The target is a LAGLIDADG homing endonuclease from Thanatephorus cucumeris, possibly one domain of it, and the binder is a minibinder of 66 residues.

Target sequence: MYFKSYSLFCFTELYELFYTASGKKVVPLNIGELLTPIGLAYWIADDGCFCKSSQRVILCTDSFTLKEVNLLLEALNNKWNLESYRVSKGSGYRIVVPRRSLSILQSLLGPIMPPMMLHKVGL
Starting binder, the first template: SKEEVKKLINFLFFMEKKEYRFLRRYFKESGKDPDSEESKKFVKKILKLYIEQKNIILKEIKKLLN

Modelled complex:
Amino acid sequence: MYFKSYSLFCFTELYELFYTASGKKVVPLNIGELLTPIGLAYWIADDGCFCKSSQRVILCTDSFTLKEVNLLLEALNNKWNLESYRVSKGSGYRIVVPRRSLSILQSLLGPIMPPMMLHKVGL
Amino acid sequence: SKEEVKKLINFLFFMEKKEYRFLRRYFKESGKDPDSEESKKFVKKILKLYIEQKNIILKEIKKLLN
């Protein structure tokens, strides 16, 4: 079973041929129009953690610029009313989905995430 | 513009890398056999959802190239 080849094999080859390797982890200006629940599930699965004591989901965005973090916040809040906010962590930032929005996030991602990943959204 | 297209391509690769890591984490942490019918069903479901994500990004790229 191969995971990657059927997903985007052709685009990976085009990227290598068409564009240099610069510009990694760049958040587009219109991310709010592009991001879907599966995309958010992927992001939280990779870079998210759930804080049991505070009942918050924290998304690590340390490598993102402030502008990129704000674009993502606006997308999450406008698309899904998550009331997410930015916190400073060292020289970078993190995004927090507060306890009051946890049920919204769970409804959005619970159907997508497999059982062993449900803990990432407090389930 | 050319810069907007580059950002969208980068975002697409960012999402593709995360899809790969999502599926790899699933098999590594679950211990499931990738060739089982259960695993094939899960991958098919996830790829179908990701195709929807991918098509939204591709549509925006196509719009900017016209």

Every structure and every binding effect described here is a computed prediction, not a measurement.

The first variant carries N10S. Asn10 sits in the binder's first helix, in light contact with Tyr15, Tyr19, Lys24 and Val26 of the target. Against the target, N10S is predicted to make for a worse binder, so the template stays. Ser10 keeps only the contact with target Val26. Elsewhere, binder Met15 lets go of target Trp43, while binder Tyr20 and Val43 pick up target Leu8 and Phe3. The likely reason is reach: serine is shorter than asparagine and lacks its amide group.

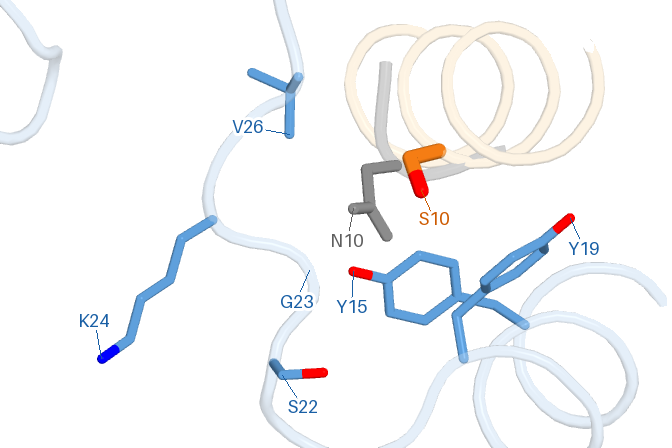
Close-up of N10S near target residues Tyr15, Tyr19, Lys24 and Val26, with the old side chain in gray, the new one in orange and the target's residues in blue. These views use one predicted model apiece and draw its polar contacts as dashes; the text counts only contacts that most of the models share.

The next variant pairs Q53F with K54E, both in the binder's second helix. Gln53 hydrogen-bonds to the backbone of target Leu34 and Thr36 and to the Thr36 side chain, while Lys54 lies loosely near target Ser7 and Phe11. The entry for this variant reads: a strongly impaired binder, by prediction. The template is unchanged. Phe53 now rests against target Thr36, Ile38 and Gly39, and Glu54 keeps only a loose contact with Ser7. A phenylalanine side chain cannot form the hydrogen bonds glutamine made, which probably matters here, though K54E may share the blame.

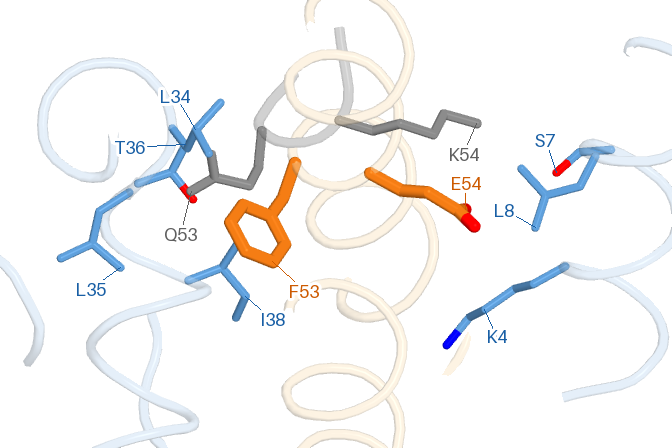
Close-up of Q53F and K54E beside target residues Ser7, Leu34, Thr36 and Ile38.

K6E changes a residue near the start of the binder's first helix, where Lys6 lies against target Tyr19. K6E vs. the template, in predicted binding: advantage to the template, which is kept. Glu6 has no lasting contact with the target, and the whole binder settles differently. Binder Phe13 loses target Phe11 and Tyr15, and binder Lys18 loses target Trp43. Glutamate is shorter than lysine and carries the opposite charge, so it is plausibly a poor substitute for a long chain lying along a tyrosine.

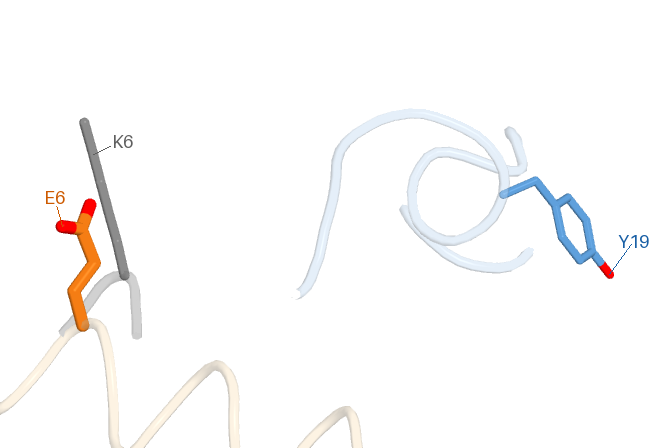
Close-up of K6E beside target residue Tyr19.

E16K falls in the middle of the first helix, where Glu16 has only slight contact with target Leu8 and Thr12. Entry type: variant. Change: E16K. Verdict: strongly destabilizing for binding, as computed. The template stays. Lys16 finds no lasting partner on the target. The substitution reverses a charge, but the contacts don't explain why the predicted loss is so large.

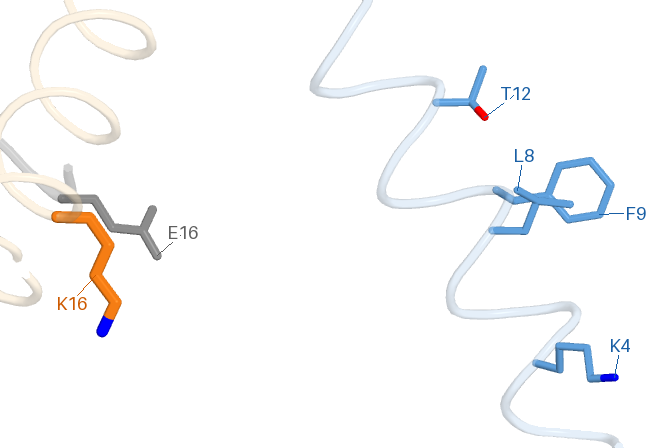
Close-up of E16K near target residues Lys4, Leu8, Phe9 and Thr12.

The same position is tried again with E16G, which replaces that lightly touching glutamate with no side chain at all. Against the target, E16G is predicted to make for a much worse binder, and the template is kept. The variant isn't placed reliably on the target, so its new contacts can't be read. Glycine gives a helix more freedom to flex, and a less firmly held first helix is a reasonable suspicion.

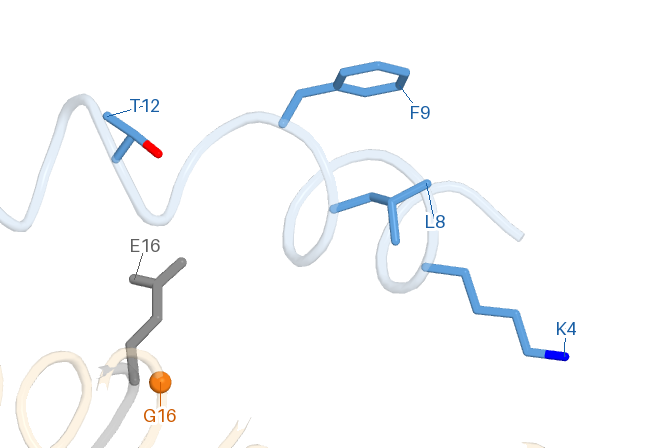
Close-up of E16G near target residues Lys4, Leu8, Phe9 and Thr12.

The following variant combines F11L with E16L. Binder Phe11 sits against Pro28, Ile31 and Leu34 of the target, a greasy patch where a loop runs into a helix. Glu16 has the same slight contacts as before. The entry for the F11L, E16L variant reads: a strongly impaired binder, by prediction. The template does not change. Again there is no dependable placement to inspect. Leucine is greasy but smaller than phenylalanine and has no ring, so it may fill the patch less well. The E16L half could equally be at fault.

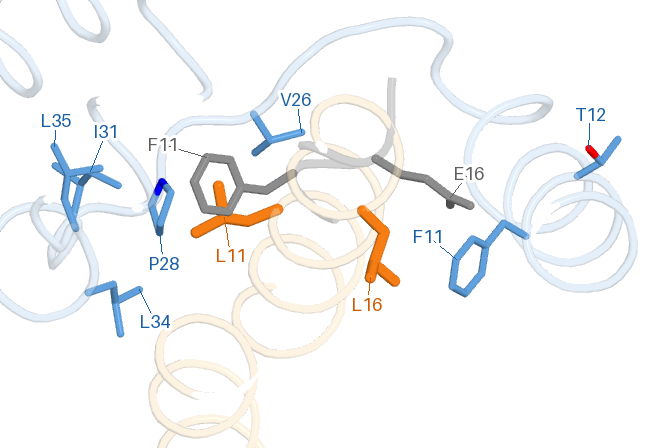
Close-up of F11L and E16L near target residues Thr12, Pro28, Ile31 and Leu34.

Three substitutions come together next: F14M, F27L and L58K. Binder Phe14 touches target Trp43 and Phe64, Phe27 grazes target Phe3, and Leu58, in the second helix, sits on target Phe11. The triple variant vs. the template, in predicted binding: a large advantage to the template, which is retained. The binder's position is too uncertain to show what the new side chains do. L58K puts a charge where a greasy side chain met an aromatic ring, which is one possible cause, but the three changes can't be separated here.

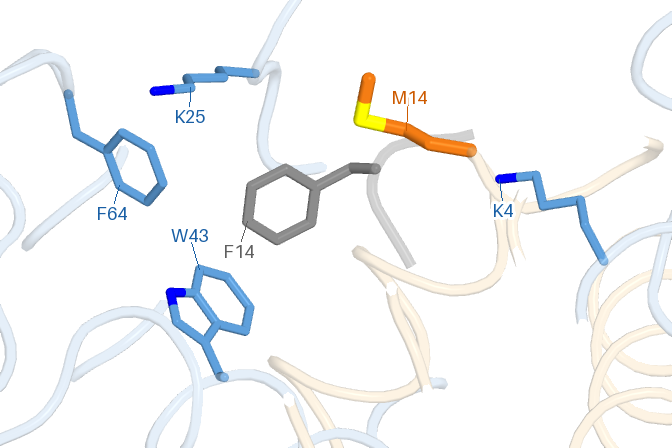
Close-up of F14M from the triple variant, laid onto the earlier design's pose, with target residues Lys25, Trp43 and Phe64.

Another triple variant holds F11I, E16Q and F42I. Phe11 and Glu16 have the contacts already described, and Phe42, in the second helix, rests on target Pro114. Entry type: variant. Change: F11I, E16Q, F42I. Verdict: strongly destabilizing for binding, as computed. The template stays. No reliable placement emerges. Two of the changes swap an aromatic ring for a smaller branched chain, which may leave the surface less well covered, but no single substitution can be singled out.

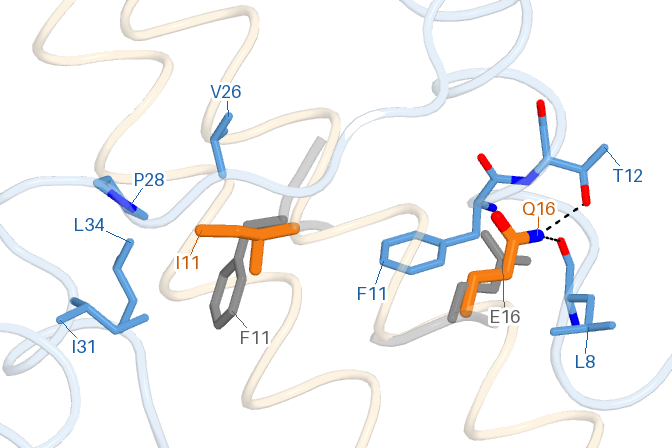
Close-up of F11I and E16Q near target residues Leu8, Pro28, Ile31 and Leu34.

F14M now returns by itself, replacing the phenylalanine that touches target Trp43 and Phe64. Against the target, F14M is predicted to make for a better binder, and the variant becomes the new template. Met14 keeps Trp43, gives up Phe64 and gains target Lys25. The binder shifts: its Phe13 trades target Phe11 for Ala21, its Gln53 adds Ile38, and its Met15 loses Trp43. Methionine is slimmer and more flexible than phenylalanine, which may let it fit between the lysine and the tryptophan. F14M alone, then, doesn't account for the earlier triple variant's predicted loss.

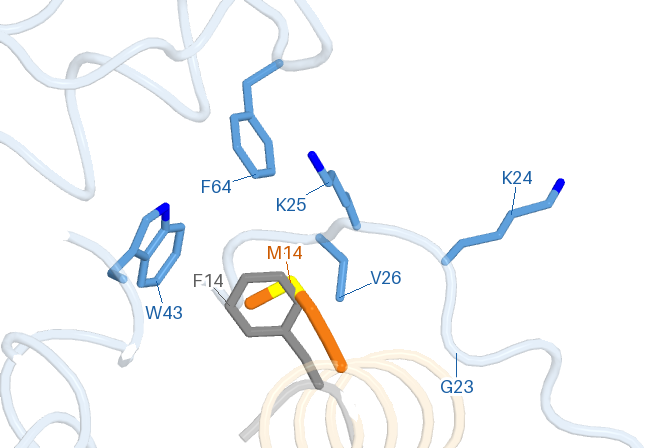
Close-up of F14M near target residues Lys24, Lys25, Trp43 and Phe64.

K18N is tried on this new template. Lys18, midway along the first helix, lies over target Tyr42 and Trp43 and forms salt bridges with target Asp46 and Asp47. The entry for the K18N variant reads: a strongly impaired binder, by prediction. The template is kept. The variant has no trustworthy placement, so its contacts stay unknown. Asparagine is both shorter and uncharged, so it probably can't cover the rings or pair with the aspartates as lysine did.

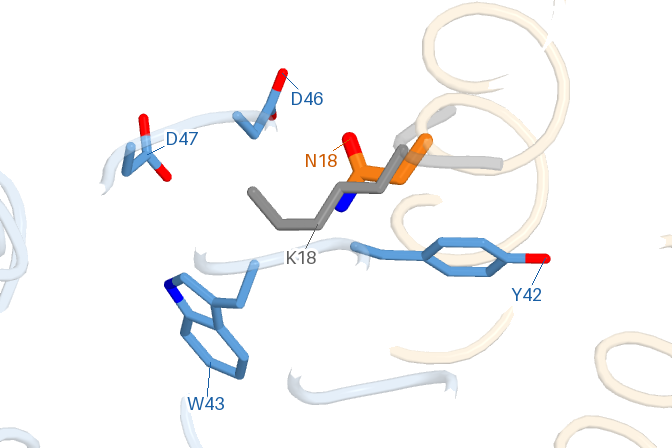
Close-up of K18N, laid onto the earlier design's pose, with target residues Tyr42, Trp43, Asp46 and Asp47.

One turn further along, R21Q replaces an arginine that forms a salt bridge with target Asp46. R21Q vs. the template, in predicted binding: a large advantage to the template, which stays in place. Gln21 retains only a faint contact with Asp46, and the binder moves. Its Phe11 and Met14 both lose target Trp43 and its Phe13 loses Ala21, while Met15 gains Tyr42. Glutamine is polar but neutral, so the likeliest cause is the missing charge opposite an aspartate.

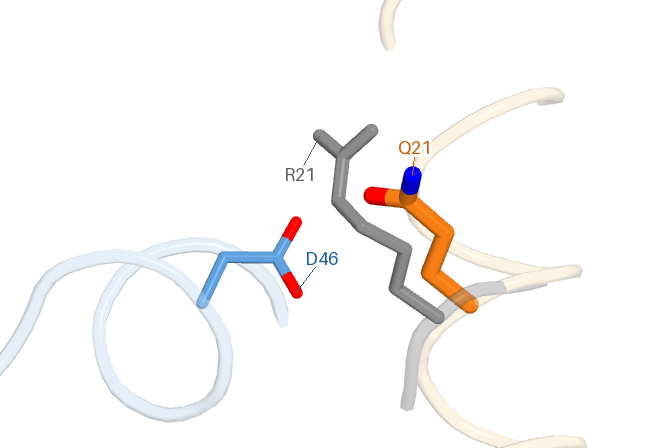
Close-up of R21Q beside target residue Asp46.

The next variant has F11Y, R25L and L65I. Phe11 now touches target Trp43 as well as Pro28, Ile31 and Leu34. Arg25 hydrogen-bonds to the backbone of target Ala45 and lies against Met117, and Leu65, near the end of the second helix, brushes target Leu14. Entry type: variant. Change: F11Y, R25L, L65I. Verdict: strongly destabilizing for binding, as computed. The template holds. Tyr11 keeps its contacts except Trp43, Leu25 keeps only Met117, and Ile65 has no steady contact. Binder Gln53 also loses its hydrogen bond to the Thr36 backbone, though Phe22 gains target Ala41. Leucine can't replace arginine's hydrogen bond, which may be part of the cost, but the three substitutions remain entangled.

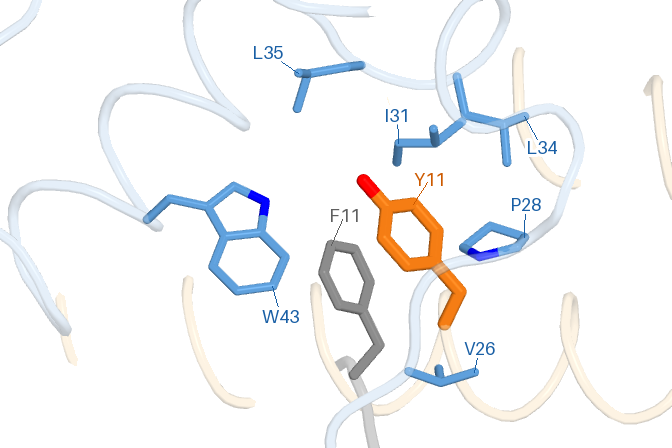
Close-up of F11Y near target residues Pro28, Ile31, Leu34 and Trp43.

F42Y, I61F and L65M all fall in the second helix. Phe42 lies on target Pro114, Ile61 has no steady target contact, and Leu65 only brushes target Leu14. Against the target, this trio is predicted to make for a much worse binder, so the template is unchanged. The placement is too unsure to yield contacts. F42Y adds a polar hydroxyl and I61F adds bulk, but nothing shows which change, if any one of them, is responsible.

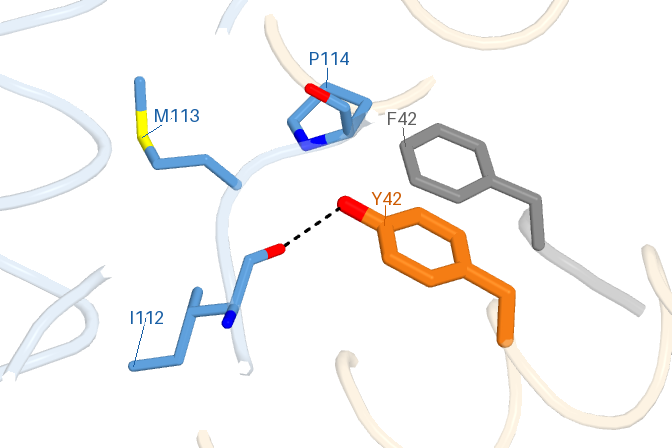
Close-up of F42Y near target residues Ile112, Met113 and Pro114.

Q53V and I61V come next. Gln53 still has its hydrogen bonds to target Leu34 and Thr36, now with Ile38 alongside, and Ile61 still meets nothing on the target. The entry for the Q53V, I61V variant reads: a strongly impaired binder, by prediction. The template remains. The new contacts can't be read with any confidence. Valine's side chain can't hydrogen-bond, so the loss probably starts at position 53, although I61V hasn't been tested apart from it.

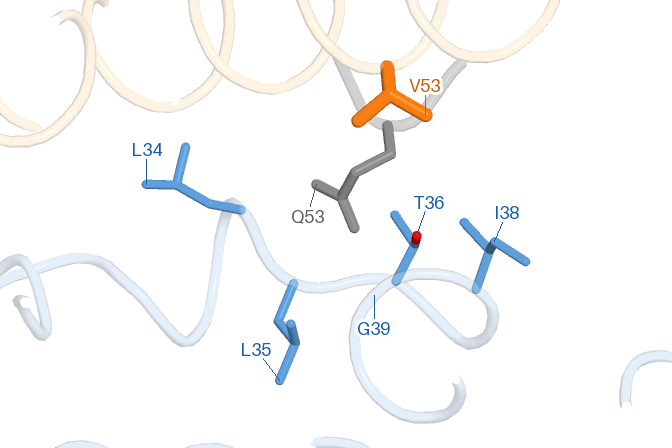
Close-up of Q53V, laid onto the earlier design's pose, with target residues Leu34, Thr36, Ile38 and Gly39.

E16A is then paired with K18M. In the current template Glu16 only grazes target Met1, while Lys18 has its two aromatic neighbors and its salt bridges to Asp46 and Asp47. E16A, K18M vs. the template, in predicted binding: a tie. The template is kept, so neither substitution is carried forward. Ala16 touches nothing steadily, but Met18 stays on Tyr42 and Trp43. Binder Met15 regains Trp43 and Arg25 forms a salt bridge with Asp46, while Phe11 loses Trp43. Methionine's long, greasy chain can plausibly stand in for lysine's against the rings, which may offset the lost charge.

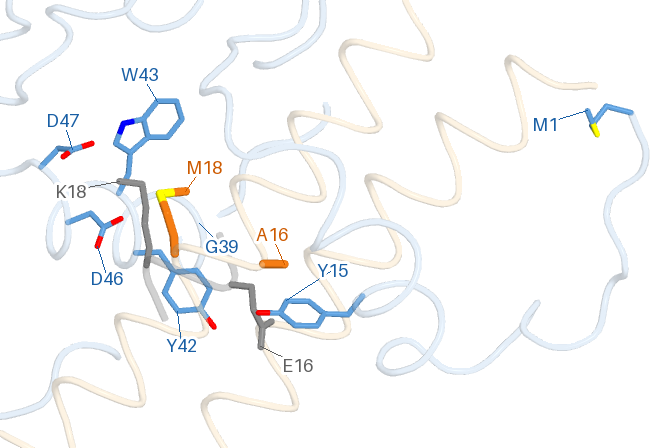
Close-up of K18M and E16A near target residues Met1, Tyr42, Trp43, Asp46 and Asp47.

L58Y returns to the second helix, where Leu58 now has a slight contact with target Phe18. Entry type: variant. Change: L58Y. Verdict: strongly destabilizing for binding, as computed. The template stays. Tyr58 has no steady target contact, and the binder shifts. Its Phe11 loses Trp43, its Phe13 loses Ala21 and its Gln53 loses Ile38, while Asn10 gains Val26. Tyrosine is larger and more polar than leucine, so it may not fit in the same space.

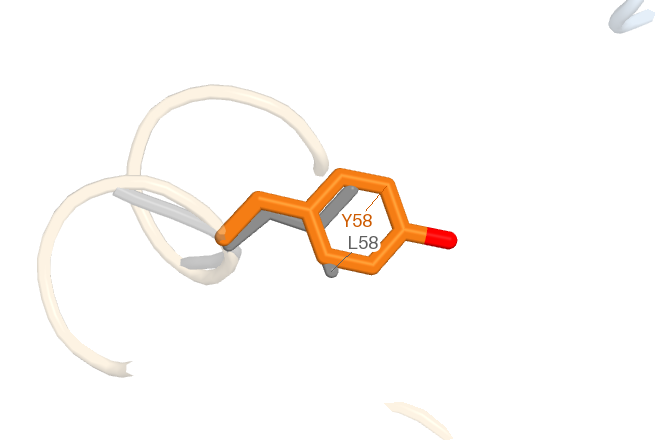
Close-up of L58Y, with the old binder laid onto the new pose and no target residue close enough to be drawn.

A further triple variant brings M14Q, R25N and L65F. Met14 touches target Lys25 and Trp43, Arg25 holds the Ala45 backbone and Met117, and Leu65 brushes Leu14. Against the target, these three together are predicted to make for a much worse binder, and the template is kept. No dependable placement results. M14Q puts a polar amide where a greasy chain met tryptophan, and R25N shortens a long charged one. Either could hurt, and the variant doesn't tell them apart.

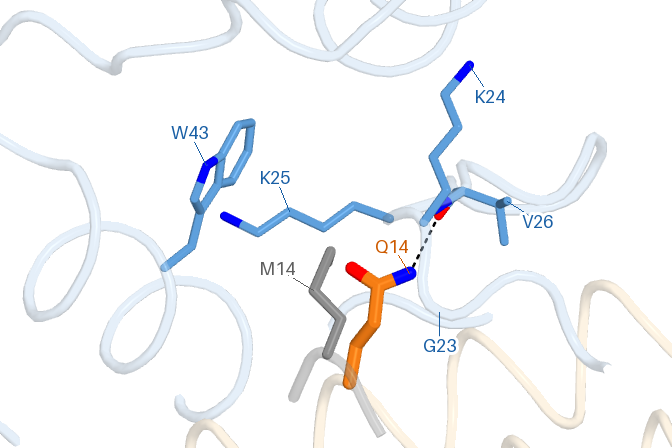
Close-up of M14Q near target residues Lys24, Lys25, Val26 and Trp43.

K18M comes back, this time with V5I. Val5, early in the first helix, has slight contact with target Leu17, and Lys18 has the same rings and aspartates as before. The entry for the V5I, K18M variant reads: an improved binder, by prediction. Both substitutions are carried into the new template. Ile5 touches Leu17 as lightly as valine did. Met18 lies on Tyr42, Trp43 and Asp46, and binder Met15 regains Trp43. Greasy contact with the two rings may outweigh the lost salt bridges, though V5I could also contribute.

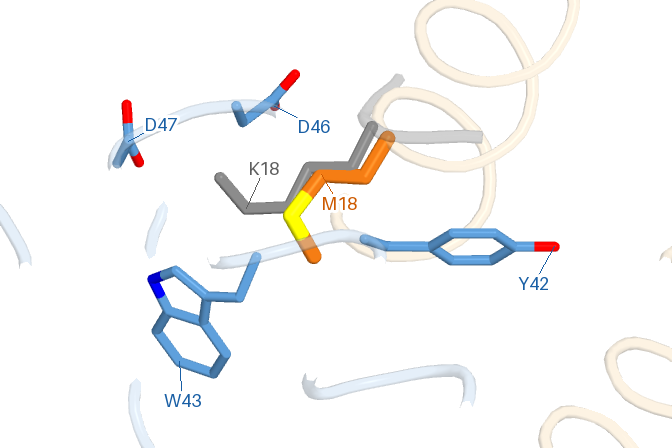
Close-up of K18M near target residues Tyr42, Trp43, Asp46 and Asp47.

Three first-helix substitutions follow: K7E, E19H and Y20E. Lys7 lies against target Val26 and Pro28, Glu19 sits on target Tyr42, and Tyr20 has no steady target contact. The triple variant vs. the template, in predicted binding: advantage to the variant, which becomes the template. Glu7 keeps Val26 and Pro28 and adds a hydrogen bond to the backbone of target Leu29. His19 stays on Tyr42 and hydrogen-bonds to it, and Glu20 still touches nothing steadily. Binder Lys6 gains Leu17, while Met15 loses Trp43 and Met18 loses Asp46. The two new hydrogen bonds are the likeliest source of the gain, but it belongs to the trio as a whole.

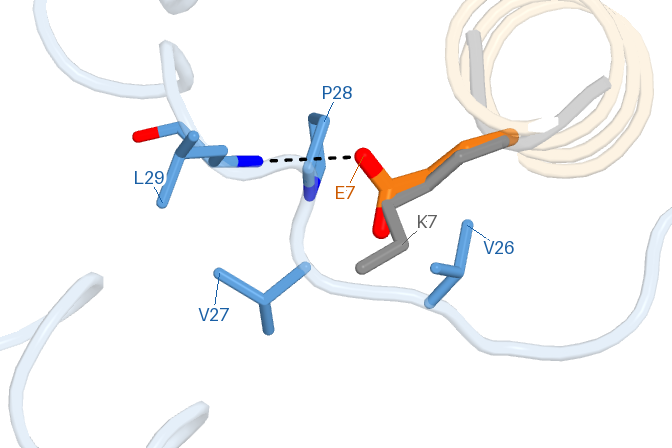
Close-up of K7E near target residues Val26, Val27, Pro28 and Leu29.

That variant is the best design overall, and it is predicted to bind far better than the starting one. It carries V5I, K7E, F14M, K18M, E19H and Y20E.

Final binder: SKEEIKELINFLFMMEKMHERFLRRYFKESGKDPDSEESKKFVKKILKLYIEQKNIILKEIKKLLN

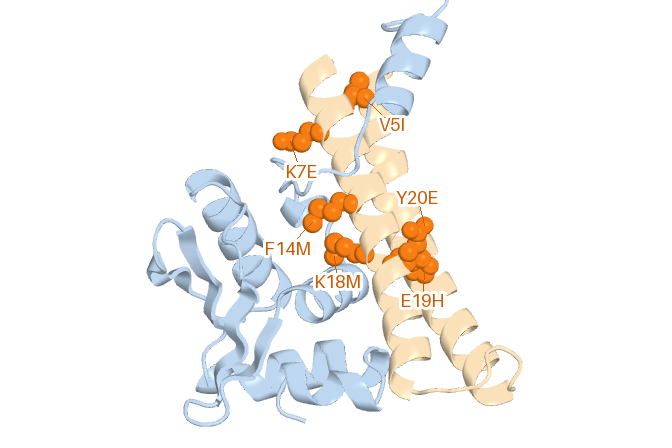
The whole final complex, with the target in pale blue, the binder in pale orange and the side chains that differ from the start as orange spheres.

What the predictions favor against this target is a first helix with greasy side chains along one face and a few well-placed polar ones. Phe11 covers target Val26, Pro28, Ile31 and Leu34. Leucine, isoleucine and tyrosine there all came with large predicted losses, though always in company, so keeping phenylalanine is the cautious choice. Near target Trp43, a slim, flexible, greasy chain is favored: methionine at 14 helped by itself, and methionine at 18 was level in one pairing and better in another. Short, polar asparagine at 18 was much worse.

Target Asp46 calls for positive charge. Arg21 should stay, since neutral glutamine cost a great deal by itself. Arg25 also reaches Asp46 in the final model, and both variants that replaced it fell, though with other changes. At the first helix's start, a long lysine at 6 is preferred to glutamate, and asparagine at 10 to serine. In the final model Asn10 hydrogen-bonds to the backbone of target Ser22 and Gly23. Glutamate at 7 looks useful for the Leu29 backbone.

On the second helix, Gln53 appears to be the key polar residue, bonded to target Leu34 and Thr36. Greasy replacements failed in prediction both times, each with a partner substitution. Leu58 should stay leucine, as tyrosine alone was much worse. Phe42 on Pro114 and Leu65 near Leu14 are best left alone, though their own shares were never isolated.

The things to avoid are lost charge opposite Asp46, lost hydrogen bonds at Thr36, and casual changes at positions with few contacts. Glu16 hardly touches the target, yet lysine or glycine there was predicted to be very costly, and alanine held level only alongside K18M.